Fitting an antibody to acyl-CoA thioesterase

The surface this antibody covers on acyl-CoA thioesterase is mostly loops and strands, where charged side chains mingle with prolines and other nonpolar residues. Every structure and binding outcome here is predicted, and none is measured.

The target: MAERDTAALEGFPVQLTLPVRWGDMDAFAHVNNTVYFQYFESARIAYFERMGIIEGTPSGAGPILASTQCRFRAPVTYPDTVTVGARIPEVGDDRFRMEYAVWSERLATVAAKGEGVVVSFDYASGSKIPLPEAWRAAIAEIESSQLTG

The starting antibody Fv: VH: DVQLQESGPSLVKPSQTLSLTCSVTGDSISSYYWSWIRKFPGNRLEYMGYVFRNGGINYNPSLKSRISITRDTSKNQYYLDLNSVTTEDTATYYCANLSYGYWGQGTLVTVSA VL: DIVLTQSPATLSVTPGNSVSLSCRASQSIFEVLHWYQQKSHESPRLLIKAADELASGIPSRFSGSGSGTDFTLSINSVETEDFGMYFCQQFYGLTFTFGGGTKLEIK

Co-folded model of the target and the binder:
Amino acid sequence: MAERDTAALEGFPVQLTLPVRWGDMDAFAHVNNTVYFQYFESARIAYFERMGIIEGTPSGAGPILASTQCRFRAPVTYPDTVTVGARIPEVGDDRFRMEYAVWSERLATVAAKGEGVVVSFDYASGSKIPLPEAWRAAIAEIESSQLTG
Amino acid sequence: DVQLQESGPSLVKPSQTLSLTCSVTGDSISSYYWSWIRKFPGNRLEYMGYVFRNGGINYNPSLKSRISITRDTSKNQYYLDLNSVTTEDTATYYCANLSYGYWGQGTLVTVSA
Amino acid sequence: DIVLTQSPATLSVTPGNSVSLSCRASQSIFEVLHWYQQKSHESPRLLIKAADELASGIPSRFSGSGSGTDFTLSINSVETEDFGMYFCQQFYGLTFTFGGGTKLEIK
Repeated sequence: MAERDTAALEGFPVQLTLPVRWGDMDAFAHVNNTVYFQYFESARIAYFERMGIIEGTPSGAGPILASTQCRFRAPVTYPDTVTVGARIPEVGDDRFRMEYAVWSERLATVAAKGEGVVVSFDYASGSKIPLPEAWRAAIAEIESSQLTG
Repeated sequence: DVQLQESGPSLVKPSQTLSLTCSVTGDSISSYYWSWIRKFPGNRLEYMGYVFRNGGINYNPSLKSRISITRDTSKNQYYLDLNSVTTEDTATYYCANLSYGYWGQGTLVTVSA
Repeated sequence: DIVLTQSPATLSVTPGNSVSLSCRASQSIFEVLHWYQQKSHESPRLLIKAADELASGIPSRFSGSGSGTDFTLSINSVETEDFGMYFCQQFYGLTFTFGGGTKLEIK
């Protein structure tokens, strides 16, 4: 008996489902590599919304993306629907590392993986700052929701 | 449990339209891709087409002039119509979700005068 | 259309031995390839998805490998229940295609 394989995004507390658009494809008829970073961005913003740090204009402490990368496993094509998972497996003094996974409904597998480093930043001073305690607490709560099942 | 079941006639005369129904339980046909596949007597499998979650359709170009795939989401069913059949359309017809490997049990349709 | 060529067409094996089945694509399809088993009078059964991911409920004696154009299905220690037809299928292109199949039979 075959069962639906939904385990690929287990451990990603934030998941965002997005349609693949025709215009996302390049001349080779696959989703352009740069679009995957937009998928990551959307999931990152959804994560930040759950942390409560995306409200209005950043006037003080805010997150800034210091680096990001993507590993492509299988091309995504239109039509399709993707689910983008985001999680924070490591939290440092003034930064945290996010991991992303792009699951393709059409392929029924993870098509791409990514990661990024996010730094806590004071926009007024233009400097990195220690990760706010409110952010640490929010991350811990969001990530623990996966452990309780 | 996702289950698919084909239904329709087992015998169709040449030049008529072959019409089959796939009934799906355990999941909504408004999600994923839902396909029709056929297997010829020589064990050759041929993709015929699918209906996508938004109602979009894709057909195998070799069948495009004769095939129609439709659905009724309220009944959780999707349908195959193959026009102007010949004896070369004799095959076992399957409905399937190819992404997850869910297949119906198949129905043999014989095209014979 | 993307042509999938399976070899050999027939493979005779004594139970307990290991075998490998080949599928070659006419162009790169990355890892976008499934493997199916079909026994007489049964529906196809998904064995391997995306070239190397074992499908749910499939014994670990089955494994898949390959990328691009060359793909392999391996069966370690073939059991009597494993005899039947094996098909590869690609869904990289808009029109999905199947290989011609390999018949696995008792030697």

H: and L: mark the antibody's heavy and light chains, each numbered sequentially, and target residues have no prefix. Each step changes the template, the best design so far. The starting design has no reliable placement on the target.

The first step combines H:Y32->F, L:F30->L and L:F91->A. Following these changes, the modelled complex is less stable. They trim aromatic side chains in CDR-H1, L1 and L3, but with no trustworthy pose before or after, contacts cannot explain the loss.

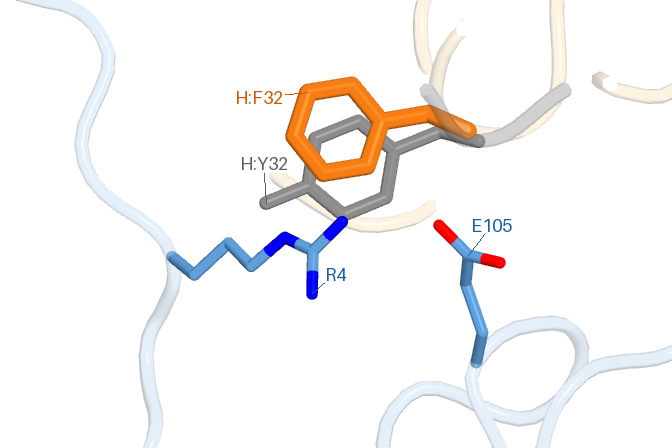
H:Y32->F, with the old side chain in gray, the new one in orange, and target residues R4 and E105 in blue. In every panel, a dashed line is a polar contact in that particular model; only those that persist from model to model count as bonds in the text.

Next come H:F52->L, L:E31->F and L:Y92->L, in CDR-H2, L1 and L3. I'd call this set a loser for predicted binding. The placement is still uncertain, so the cause is unclear, and the starting design remains the template.

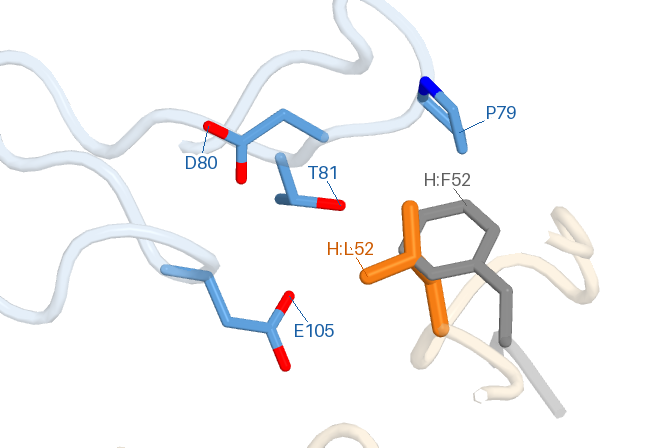
H:F52->L beside target residues P79, D80, T81 and E105.

With H:F52->Y, L:V32->A and L:F96->Y, predicted affinity comes out ahead, and a credible pose appears. In CDR-H2, H:Y52 rests against P79 and D80 and hydrogen-bonds to T81 and E105. In CDR-L1, the small L:A32 sits on A74, while L:Y96 in CDR-L3 hydrogen-bonds to R106. The added hydroxyls or the reduced bulk could be helping, but this step cannot separate them. All three enter the template.

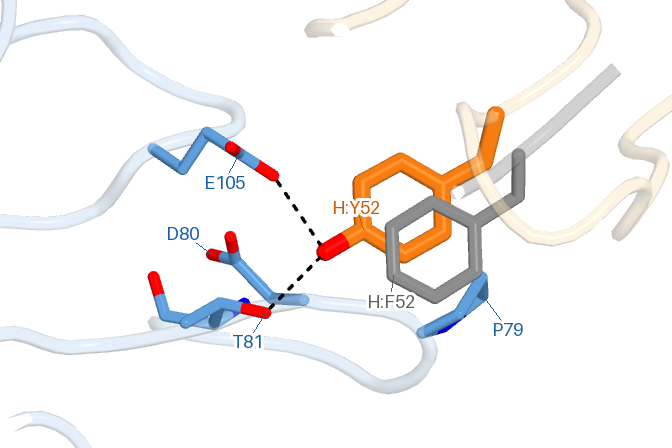
H:F52->Y beside target residues P79, D80, T81 and E105.

Following H:Y32->F alone, the modelled complex is about equally stable. The CDR-H1 tyrosine touches and hydrogen-bonds to R4 and D5, whereas phenylalanine lies against E105. Those bonds may be worth little, or the new contact may compensate. The template keeps tyrosine.

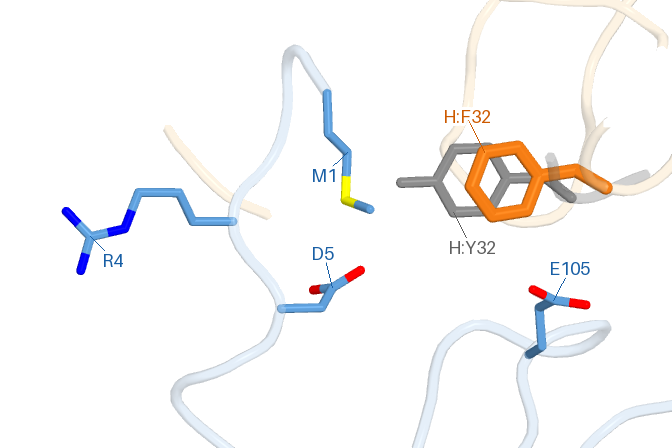
H:Y32->F with target residues M1, R4, D5 and E105.

I'd call H:S99->N, in CDR-H3, a winner for predicted binding. Serine hydrogen-bonds to the backbone of R106, and the longer asparagine keeps that bond while reaching L107. Its neighbor H:Y100 trades a hydrogen bond with D5 for one with the E105 backbone, H:Y32 stops leaning on D5, and L:K49 meets A108. A closer fit along E105 to A108 plausibly explains the gain, and the change stays.

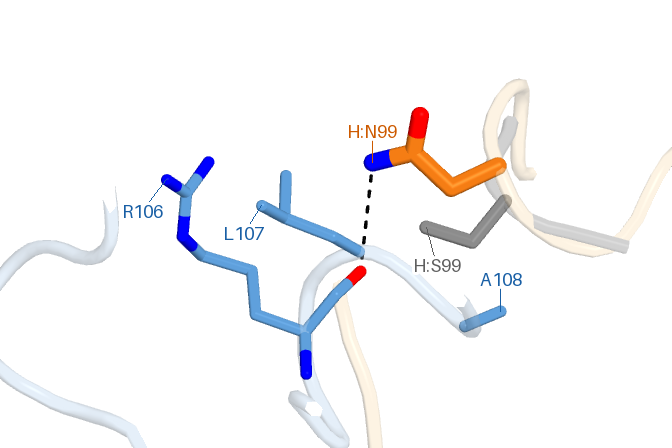
H:S99->N with target residues R106, L107 and A108.

For H:Y33->V, L:A50->F and L:Y96->I together, predicted affinity comes out far behind the template's. Beforehand, H:Y33 bonds to the P79 backbone and lies against R106, L:Y96 bonds to R106, and L:A50 in CDR-L2 touches T109 while its backbone bonds to R73. Afterward, there is no dependable pose. Lost polar groups or crowding by phenylalanine could be responsible, and the set is dropped.

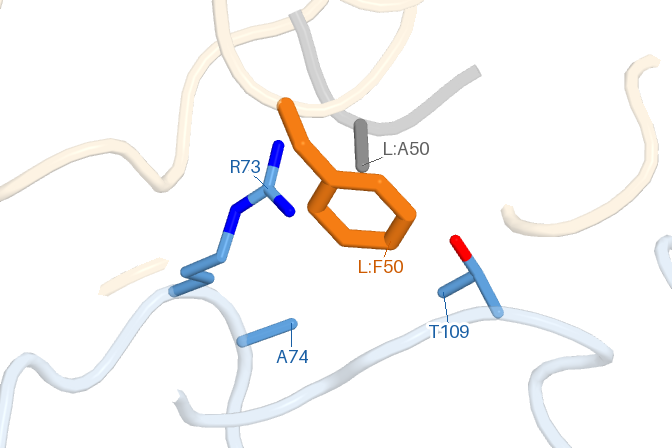
L:A50->F with target residues R73, A74 and T109.

Following H:Y33->E, in CDR-H1, the modelled complex is more stable. Glutamate gives up tyrosine's hydrogen bond to the P79 backbone, but stays against R106 and forms a salt bridge with it. H:R53 also gains a bond to the D80 backbone, and H:Y100 settles against E105. Pairing the target's arginine with a negative charge is the likely benefit. The glutamate joins the template.

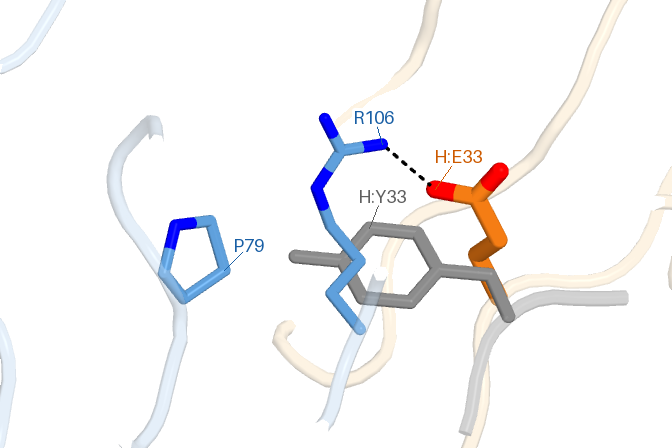
H:Y33->E with target residues P79 and R106.

I'd call L:F30->L neutral for predicted binding. Leucine covers F72 and R73 as phenylalanine does, suggesting that this CDR-L1 contact does not require a ring. Elsewhere, H:E33 loses its close packing with R106 but retains the salt bridge. The template is unchanged.

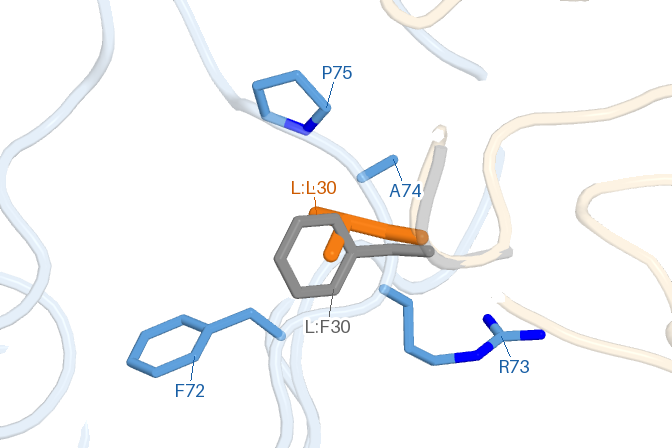
L:F30->L with target residues F72, R73, A74 and P75.

The predicted affinity of a variant with H:N54->D, L:F30->L and L:L54->R comes out about even. Aspartate in CDR-H2 touches P79 as asparagine does, leucine again covers F72 and R73, and L:54 has no lasting target contact with either side chain. H:Y52 gains a bond to the P79 backbone, while H:E33's packing with R106 and H:R53's bond to D80 disappear. These shifts may cancel or simply be minor. None of the changes is kept.

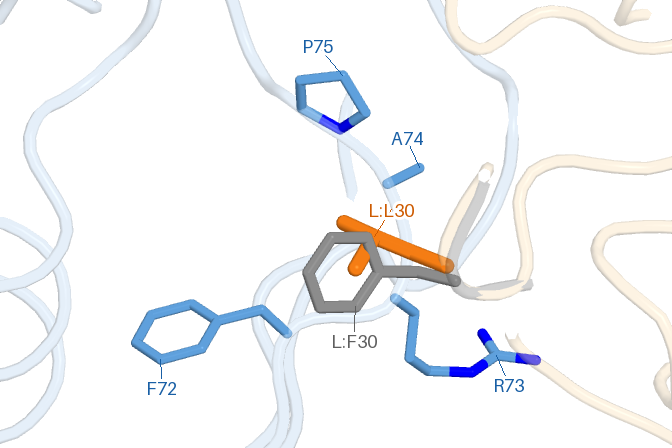
L:F30->L beside target residues F72, R73, A74 and P75.

Following H:I57->T, the modelled complex is about as stable as before. Neither side chain at this CDR-H2 position consistently reaches the target, which probably explains the indifference. Isoleucine stays.

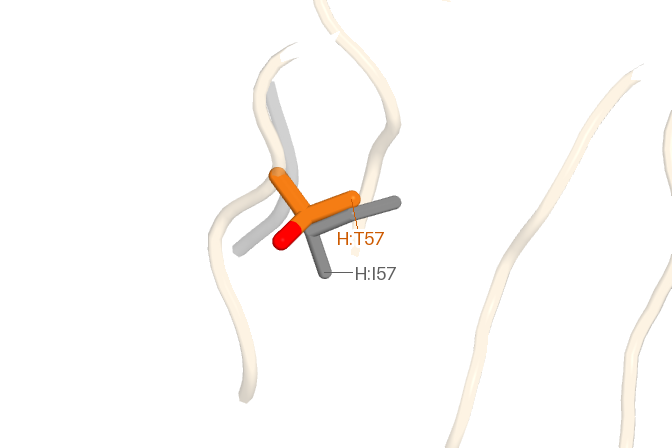
H:I57->T, with no target residue close enough to draw.

I'd call the reversal L:Y96->F neutral for predicted binding. Without the hydroxyl, the hydrogen bond to R106 goes and the ring only grazes the arginine. That bond looks dispensable in this template, even though it arrived as part of an improvement. Tyrosine is retained.

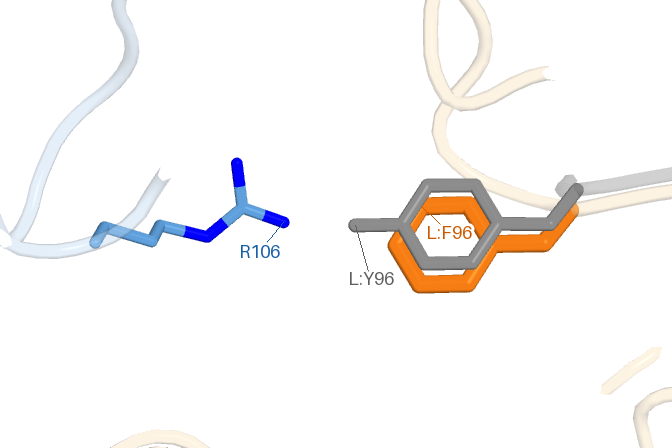
L:Y96->F with target residue R106.

With H:Y52->S, H:N54->H and L:A32->V, predicted affinity comes out far behind. H:Y52, which by now simply rests on P79, gives way to a serine with no steady contact. Histidine at H:54 still touches P79. Valine at L:32 still touches A74 but loses alanine's backbone-to-backbone hydrogen bond with R73, perhaps because its branched side chain holds the chains apart. Packing of L:F91 with A74 and H:E33 with R106 also goes. No single change can take the blame, and all are discarded.

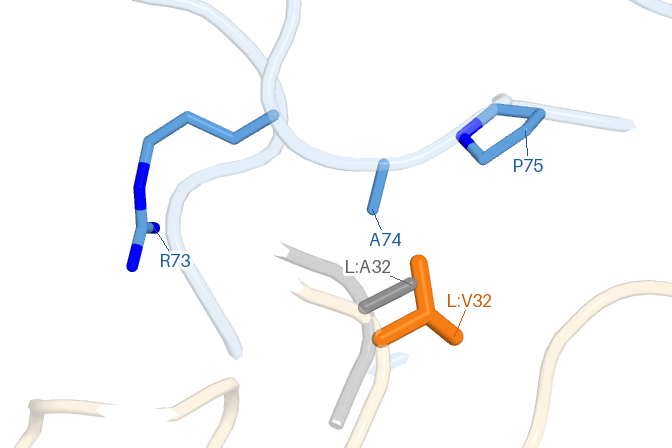
L:A32->V with target residues R73, A74 and P75.

Following H:S30->T, the complex's predicted stability is about the same. Neither residue at this CDR-H1 position holds on to the target, so the extra methyl group presumably has nothing to do. Serine stays.

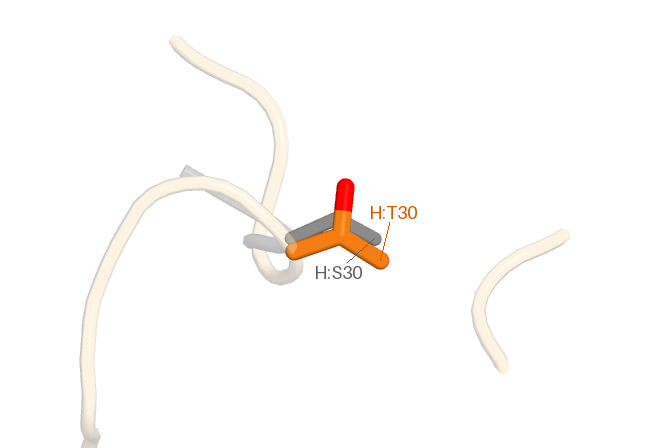
H:S30->T, with no target residue near enough to show.

I'd call L:I29->E a loser for predicted binding. Isoleucine only brushes R73, and glutamate makes no lasting contact. H:E33's packing with R106 and H:R53's bond to D80 vanish, but an earlier step tolerates both losses, so contacts do not settle the cause. Possibly isoleucine supports the shape of CDR-L1 in a way a charged residue cannot. The change is dropped.

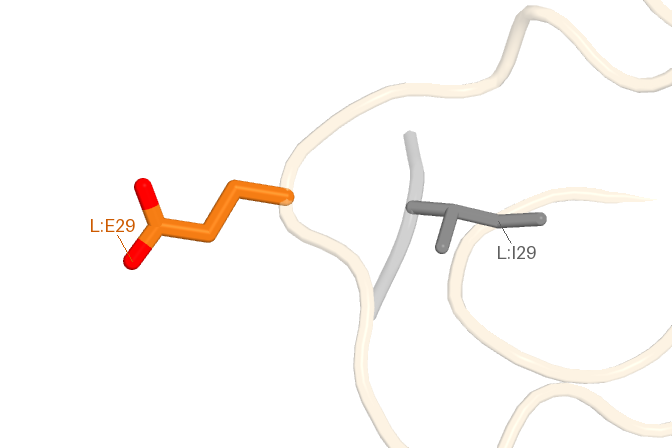
L:I29->E, with the old binder laid onto the new pose and no target residue close enough to draw.

The best design carries H:Y33->E, H:F52->Y, H:S99->N, L:V32->A and L:F96->Y. It has a confidently modelled interface and is predicted to bind far better than the start.

Its sequence: VH: DVQLQESGPSLVKPSQTLSLTCSVTGDSISSYEWSWIRKFPGNRLEYMGYVYRNGGINYNPSLKSRISITRDTSKNQYYLDLNSVTTEDTATYYCANLNYGYWGQGTLVTVSA VL: DIVLTQSPATLSVTPGNSVSLSCRASQSIFEALHWYQQKSHESPRLLIKAADELASGIPSRFSGSGSGTDFTLSINSVETEDFGMYFCQQFYGLTYTFGGGTKLEIK

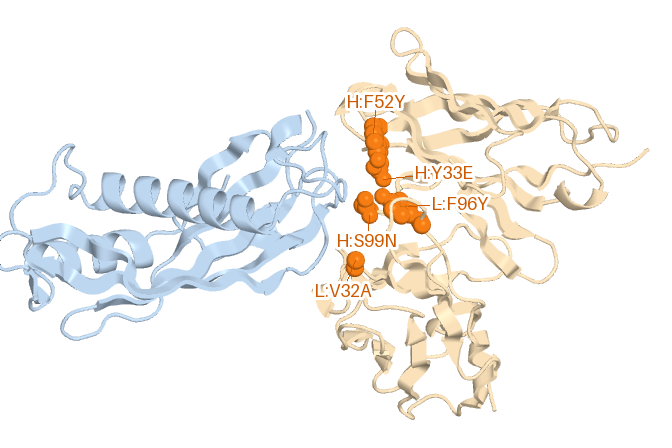
The whole final complex, with the target in pale blue, the binder in pale orange and the side chains that differ from the start as orange spheres.

For this target, the predictions most clearly favor an acid at H:33 to pair with R106, and an asparagine at H:99 that bonds to the R106 backbone while reaching L107. Each helps as a single change. Grouped changes also point, less firmly, to tyrosine at H:52 against P79 and a small residue at L:32 beside R73 and A74. Salt bridges from L:E31 to R71 and R73, L:D52 to R73, and H:R53 to E105 add to the modelled interface, though none is tested alone.

The predictions accept leucine or phenylalanine at L:30, and phenylalanine or tyrosine at L:96. They disfavor glutamate at L:29, along with combinations that strip aromatic rings from the interface while enlarging the alanine at L:32 or L:50.